Scientist: The target is small ribosomal subunit protein bS16 from Mycoplasmatota: MVKIRLKRMGSKFNPIYKIIIADARAPRDGRYIEVVGHYNPQSKEITFKEDRVLQWLGLGAQPTLTVKNLLTKKGVLALFTSKKVSK

The starting design is a 91-residue minibinder: DKYKEVRRFMLKVEIENILEDAKDEIVEELEKNGDYKEAERVKREVQSELEIIMKMESIEQLIRVLDLAKDILGGKKLLESLEKLLEEYLQ

Predicted starting complex, target first:
């Protein structure tokens, strides 16, 4: 199973998160397949590589609850629904 | 306070990552043993608890994480890791 999850890349004073694609059966050392976005919880800025996210969602990738909330806020889930028929 | 809100979000993400990893490990073992009904129950319980945790607005409410870890994870080593994480973020 493939997941879309948050991985911290910043520090306590400058927290930034990568939005990553990872295998759920991967070791606990935080290995991941690719980075598909970033999130800054201070500014609330959300960035997605939308084409990559849409492809992974189409392959059945499961976003964690925090990622699902970000996808909803950015409208990516609505975009996924509208595009799944065309490709 | 924005600083407290950011710290709470950071803690919630750390808790989510630990619980998701532990859930996947437990589910894999259960399915390996043919305990598919129990594996599905664990998946649903962890998801439900995470939804509750994400709505929490105070650190005292996050103590529920320790109850979840005790009930689902079972390992003293993992429980100690969660307690250490909570102590670090609650300071």

Where does it sit on the target?

Colleague: All structures and binding effects here are computed, and none has been tested by experiment. The binder's first helix makes most of the interface. Its Phe9 and Val13 lie against a patch around target Leu6 and Tyr17, and its Glu16 hydrogen-bonds to target Leu65 and Thr66. Acidic side chains along this helix pair with target Lys3, Arg5, Arg8, Arg28 and Lys44. The second helix also touches target Leu65 and Thr66.

Scientist: What does Asp21Glu + Gln47Leu do in the first trial?

Colleague: The pair is predicted to strengthen binding, so this becomes the template, the design that subsequent changes build on and are compared with. In the first helix, Asp21 forms a salt bridge with target Arg5, whereas the longer Glu21 rests against target Arg28 and pairs with it. Position 47, in the second helix, only grazes target Leu65 before and after. This trial cannot divide the credit.

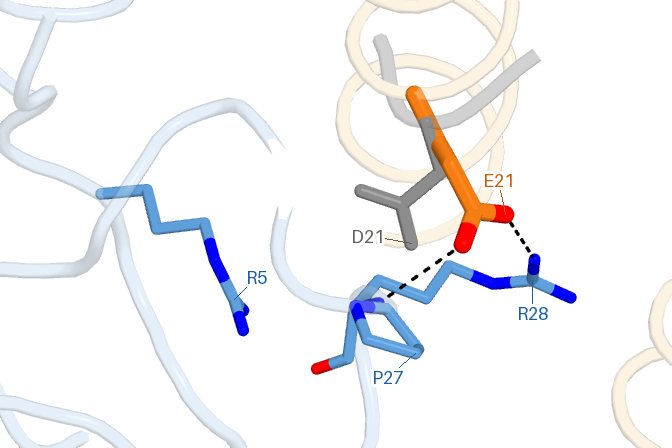
Asp21Glu, with the old side chain gray, the new one orange, and target Arg5, Pro27 and Arg28 blue. Each close-up shows one of several predicted models, with close polar atoms joined by dashes; a bond that most other predictions lack is treated as absent in the text.

Scientist: And Ala69Val, in the third helix?

Colleague: It is computed to be favorable and joins the template. Neither residue keeps contact with the target, so the interface offers no explanation.

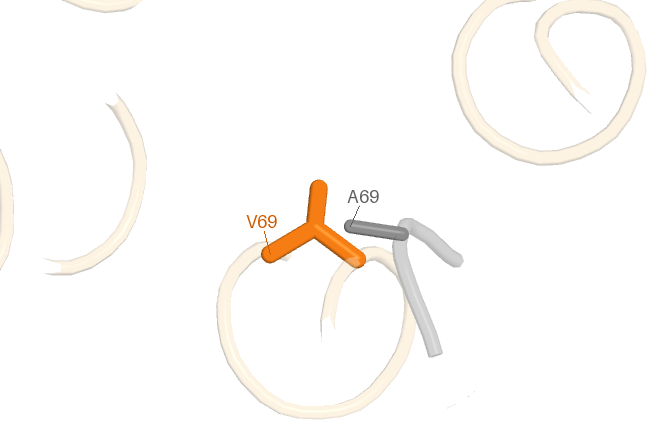
Ala69Val, with no target residue near enough to show.

Scientist: What about reversing position 21 alone, with Glu21Asp?

Colleague: That is strongly disfavored by the calculation. Aspartate regains the salt bridge to target Arg5 but gives up target Arg28, where glutamate offers a charge pair, packing and a hydrogen bond to the backbone. The charge is unchanged, so reach seems to be what matters. Glu21 stays.

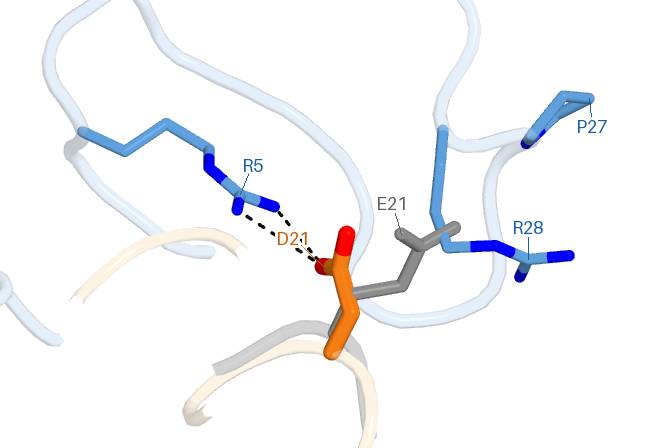
Glu21Asp beside target Arg5, Pro27 and Arg28.

Scientist: How does Val13Ala + Leu73Ala fare?

Colleague: It is predicted to weaken binding and is dropped. Val13 touches target Leu6 and Tyr17, while alanine reaches only the tyrosine. Binder position 73, in a loop, has no lasting target contact either way. Reduced hydrophobic packing at 13 is a plausible cause, though the two changes are not separated.

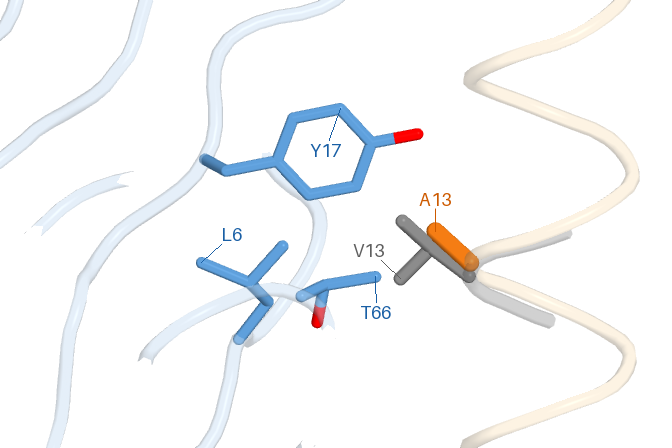
Val13Ala with target Leu6, Tyr17 and Thr66.

Scientist: What happens with Val6Tyr, early in the first helix?

Colleague: It is computed to be unfavorable, and valine remains. Tyrosine keeps the packing against target Pro41 and Gln42, adds target Pro15, and hydrogen-bonds to that glutamine. Elsewhere, binder Asn17 loses touch with target Arg28. These contacts do not clearly explain the result, but they show that a side chain can touch more of the target without helping.

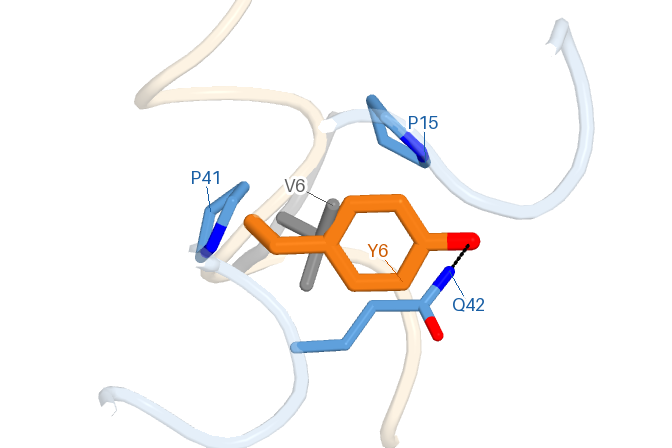
Val6Tyr among target Pro15, Pro41 and Gln42.

Scientist: And Glu16Asp, in the middle of that helix?

Colleague: It is predicted to weaken binding greatly and is not kept. Both acids hydrogen-bond to target Thr64 and Thr66 and to the backbone of target Leu65 and Thr66. However, binder Glu21 loses its hydrogen bond to the backbone of target Arg28. Perhaps the shorter side chain holds its partners only by shifting the helix.

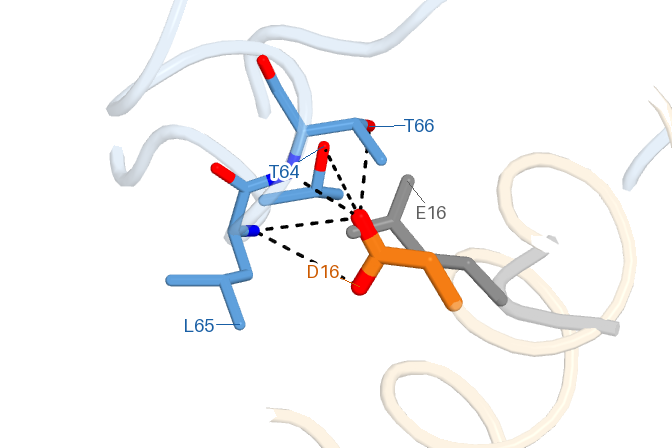
Glu16Asp at target Thr64, Leu65 and Thr66.

Scientist: What does Leu73Lys do in the loop?

Colleague: It is favored by the calculation and enters the template. Neither side chain contacts the target steadily, and binder Asn17 stops leaning on target Arg28, so no new contact accounts for the gain. Lysine may simply suit a loop near solvent better than leucine does.

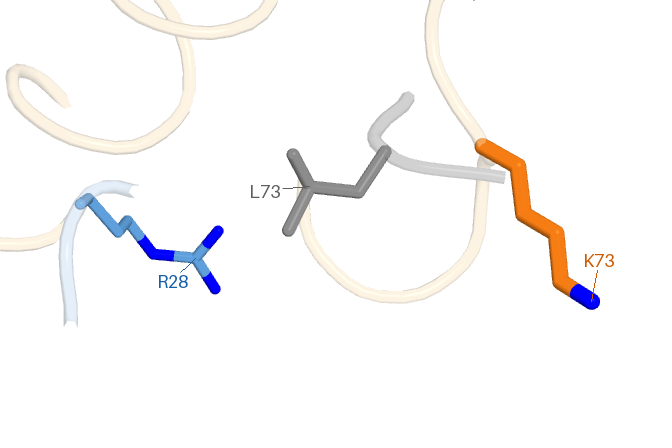
Leu73Lys with target Arg28.

Scientist: With Lys73 in place, how does Glu16Asp come out?

Colleague: It is again computed to be very unfavorable, so Glu16 stays. The hydrogen bonds to target Thr64, Leu65 and Thr66 survive, and binder Glu21 once more loses its bond to the backbone of target Arg28. The repetition supports the idea that length here affects the fit farther along the helix.

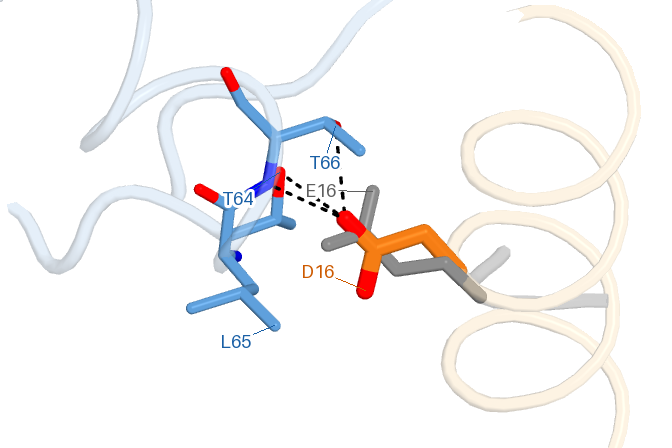
Glu16Asp next to target Thr64, Leu65 and Thr66.

Scientist: What about its neighbor, with Asn17Val?

Colleague: The calculation strongly disfavors it, and asparagine is retained. Its amide hydrogen-bonds to the backbone of target Leu6, which valine's side chain cannot do, and valine finds no stable contact instead. Binder Glu20 also loses packing against target Lys3, and Glu21 its packing and hydrogen bond with target Arg28. Asn17 may help position this whole stretch.

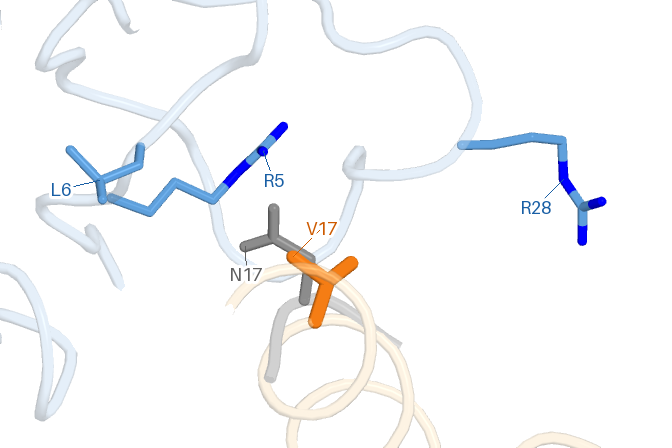
Asn17Val near target Arg5, Leu6 and Arg28.

Scientist: How about Glu5Gln + Ile18Tyr, both in the first helix?

Colleague: Together they are predicted to weaken binding sharply, and neither is kept. In the template, Glu5 pairs with target Lys44 and Ile18 lies against target Arg28. The variant cannot be placed reliably on the target, so its contacts are unknown. Lost charge, added bulk or both could be responsible.

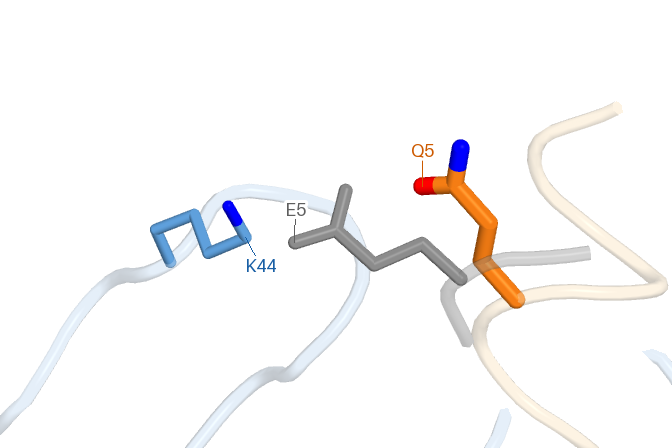
Glu5Gln by target Lys44, with the variant overlaid on the template's pose.

Scientist: What does the reversal Leu47Gln show?

Colleague: It is computed to be highly unfavorable, so Leu47 stays. Leucine has no persistent target contact, yet with glutamine the binder's placement becomes uncertain. Direct contacts do not explain this. Leucine might support the helical bundle that presents the binding face.

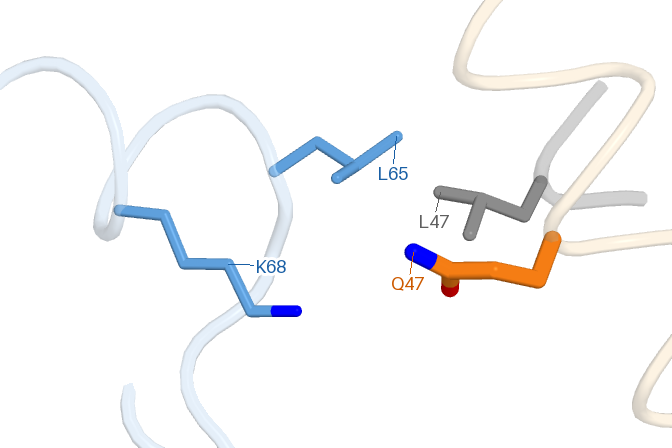
Leu47Gln with target Leu65 and Lys68.

Scientist: And the reversal Val69Ala?

Colleague: It is predicted to leave binding about the same, and the template keeps valine. Neither residue engages the target. The earlier advantage of valine does not show in this background, so it is weak grounds for a design rule.

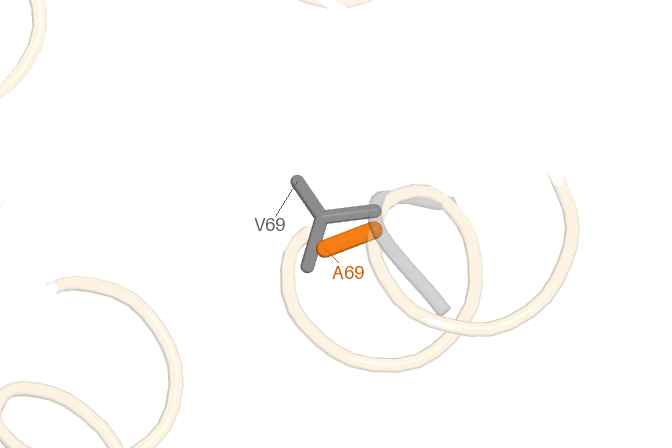
Val69Ala, with no target residue within drawing distance.

Scientist: What comes of Leu50Phe, in the second helix?

Colleague: It is heavily disfavored by the calculation and is discarded. Leucine only brushes target Leu65, while phenylalanine packs against it. Meanwhile, binder Glu21 loses its packing and backbone hydrogen bond at target Arg28. The larger ring may nudge the binder out of its better arrangement.

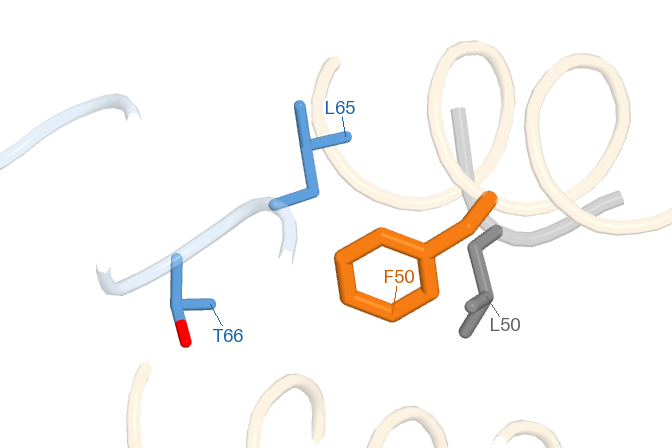
Leu50Phe beside target Leu65 and Thr66.

Scientist: What about Asn17Phe + Glu20Tyr?

Colleague: This pair is predicted to weaken binding greatly, and the template stands. It removes the amide that bonds to the backbone of target Leu6, along with the acid that pairs with target Lys3 and rests on target Thr64. No dependable binding arrangement emerges. Aromatic rings probably replace those polar interactions poorly, though neither change can be blamed individually.

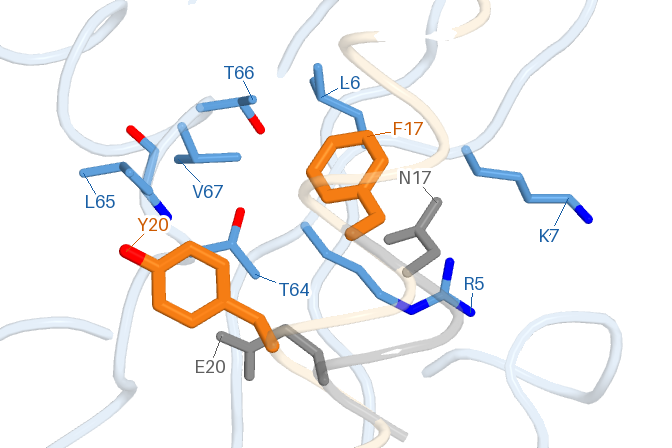
Asn17Phe + Glu20Tyr overlaid on the template's pose, near target Arg5, Leu6, Thr64 and Thr66.

Scientist: And Phe9His + Glu20Asp?

Colleague: That is computed to be very unfavorable and is set aside. Phe9 normally sits among target Leu6, Tyr17, Tyr39 and Pro41. Histidine is more polar and may suit that hydrophobic patch less well, while aspartate may fall short of target Lys3. Both ideas are inferences, since the model cannot settle where this variant sits.

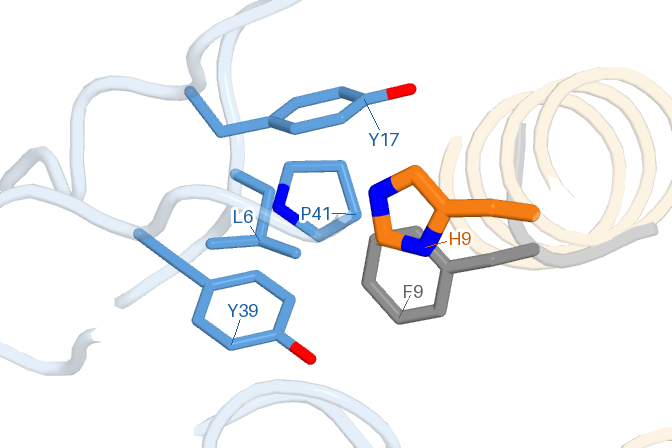
Phe9His superimposed on the template's pose, with target Leu6, Tyr17, Tyr39 and Pro41.

Scientist: What does Glu20Ser do by itself?

Colleague: It is strongly disfavored by the calculation, so Glu20 remains. Serine lacks the charge to pair with target Lys3 and probably the length to lie against it and target Thr64. The variant has no trustworthy placement, but this single change shows that position 20 matters to the prediction in its own right.

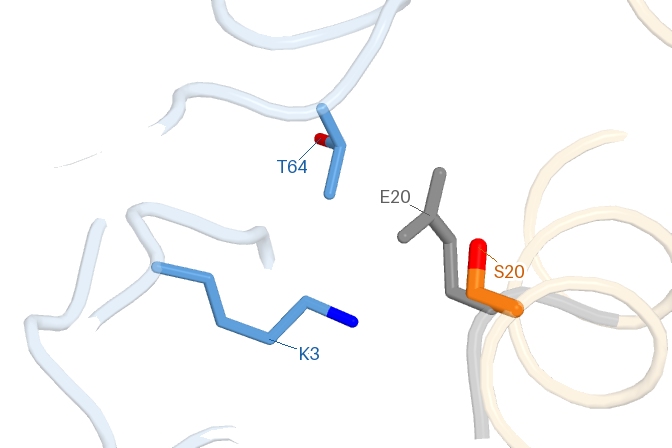
Glu20Ser laid over the template's pose, with target Lys3 and Thr64.

Scientist: How does Glu21Asp fare on the template carrying Lys73?

Colleague: It is predicted to weaken binding and is not adopted. Aspartate again trades the contacts at target Arg28 for a salt bridge to target Arg5, which also gains a hydrogen bond from binder Asn17. The penalty is milder than before, but these gains still appear not to cover the loss.

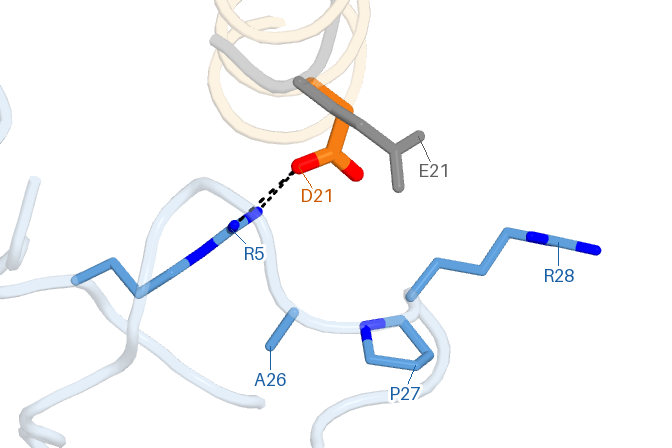
Glu21Asp with target Arg5, Ala26, Pro27 and Arg28.

Scientist: What about Phe9Ala + Leu50Met?

Colleague: It is computed to be highly unfavorable, and both changes are dropped. Alanine loses the ring's packing against target Leu6, Tyr17, Tyr39 and Pro41, and binder Glu20 no longer lies against target Lys3. Methionine, like leucine, only skims target Leu65. The vacated hydrophobic patch is the likelier cause, although position 50 may contribute.

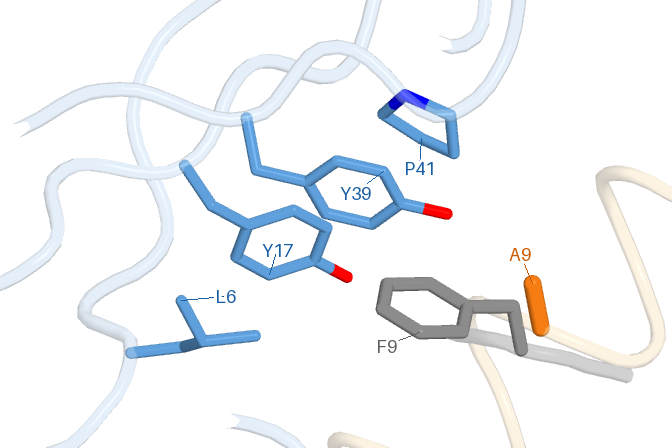
Phe9Ala facing target Leu6, Tyr17, Tyr39 and Pro41.

Scientist: Which design is best overall?

Colleague: The one carrying Asp21Glu + Gln47Leu + Ala69Val + Leu73Lys, a combination predicted to strengthen binding greatly over the start, with a confidently modeled interface. Its sequence is: DKYKEVRRFMLKVEIENILEEAKDEIVEELEKNGDYKEAERVKREVLSELEIIMKMESIEQLIRVLDLVKDIKGGKKLLESLEKLLEEYLQ

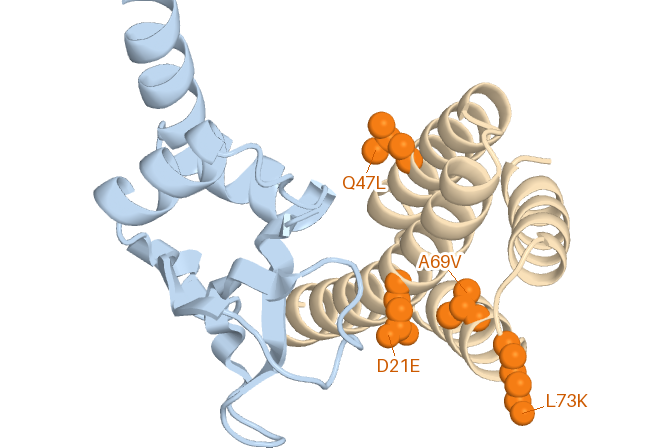
The whole final complex, with the target pale blue, the binder pale orange and the side chains that differ from the start as orange spheres.

Scientist: So what does this target want from a binder?

Colleague: The predictions favor a helix that combines hydrophobic packing with well-placed polar side chains. The clearest evidence is for glutamate at 16 against target Thr64 to Thr66, asparagine at 17 for the backbone of target Leu6, glutamate at 20 for target Lys3, and glutamate at 21 for target Arg28. Binder Phe9 and Val13 cover the patch around target Leu6 and Tyr17, though their support comes from paired changes. Outside the main contacts, the calculation prefers leucine at 47 and lysine at 73.

The predictions argue against shortening the acids at 16 and 21, removing the amide at 17 or the charge at 20, and putting tyrosine at 6 or phenylalanine at 50. Matching this target's positive charges appears to be only part of the task, since each side chain also needs a length that lets its neighbors keep their contacts.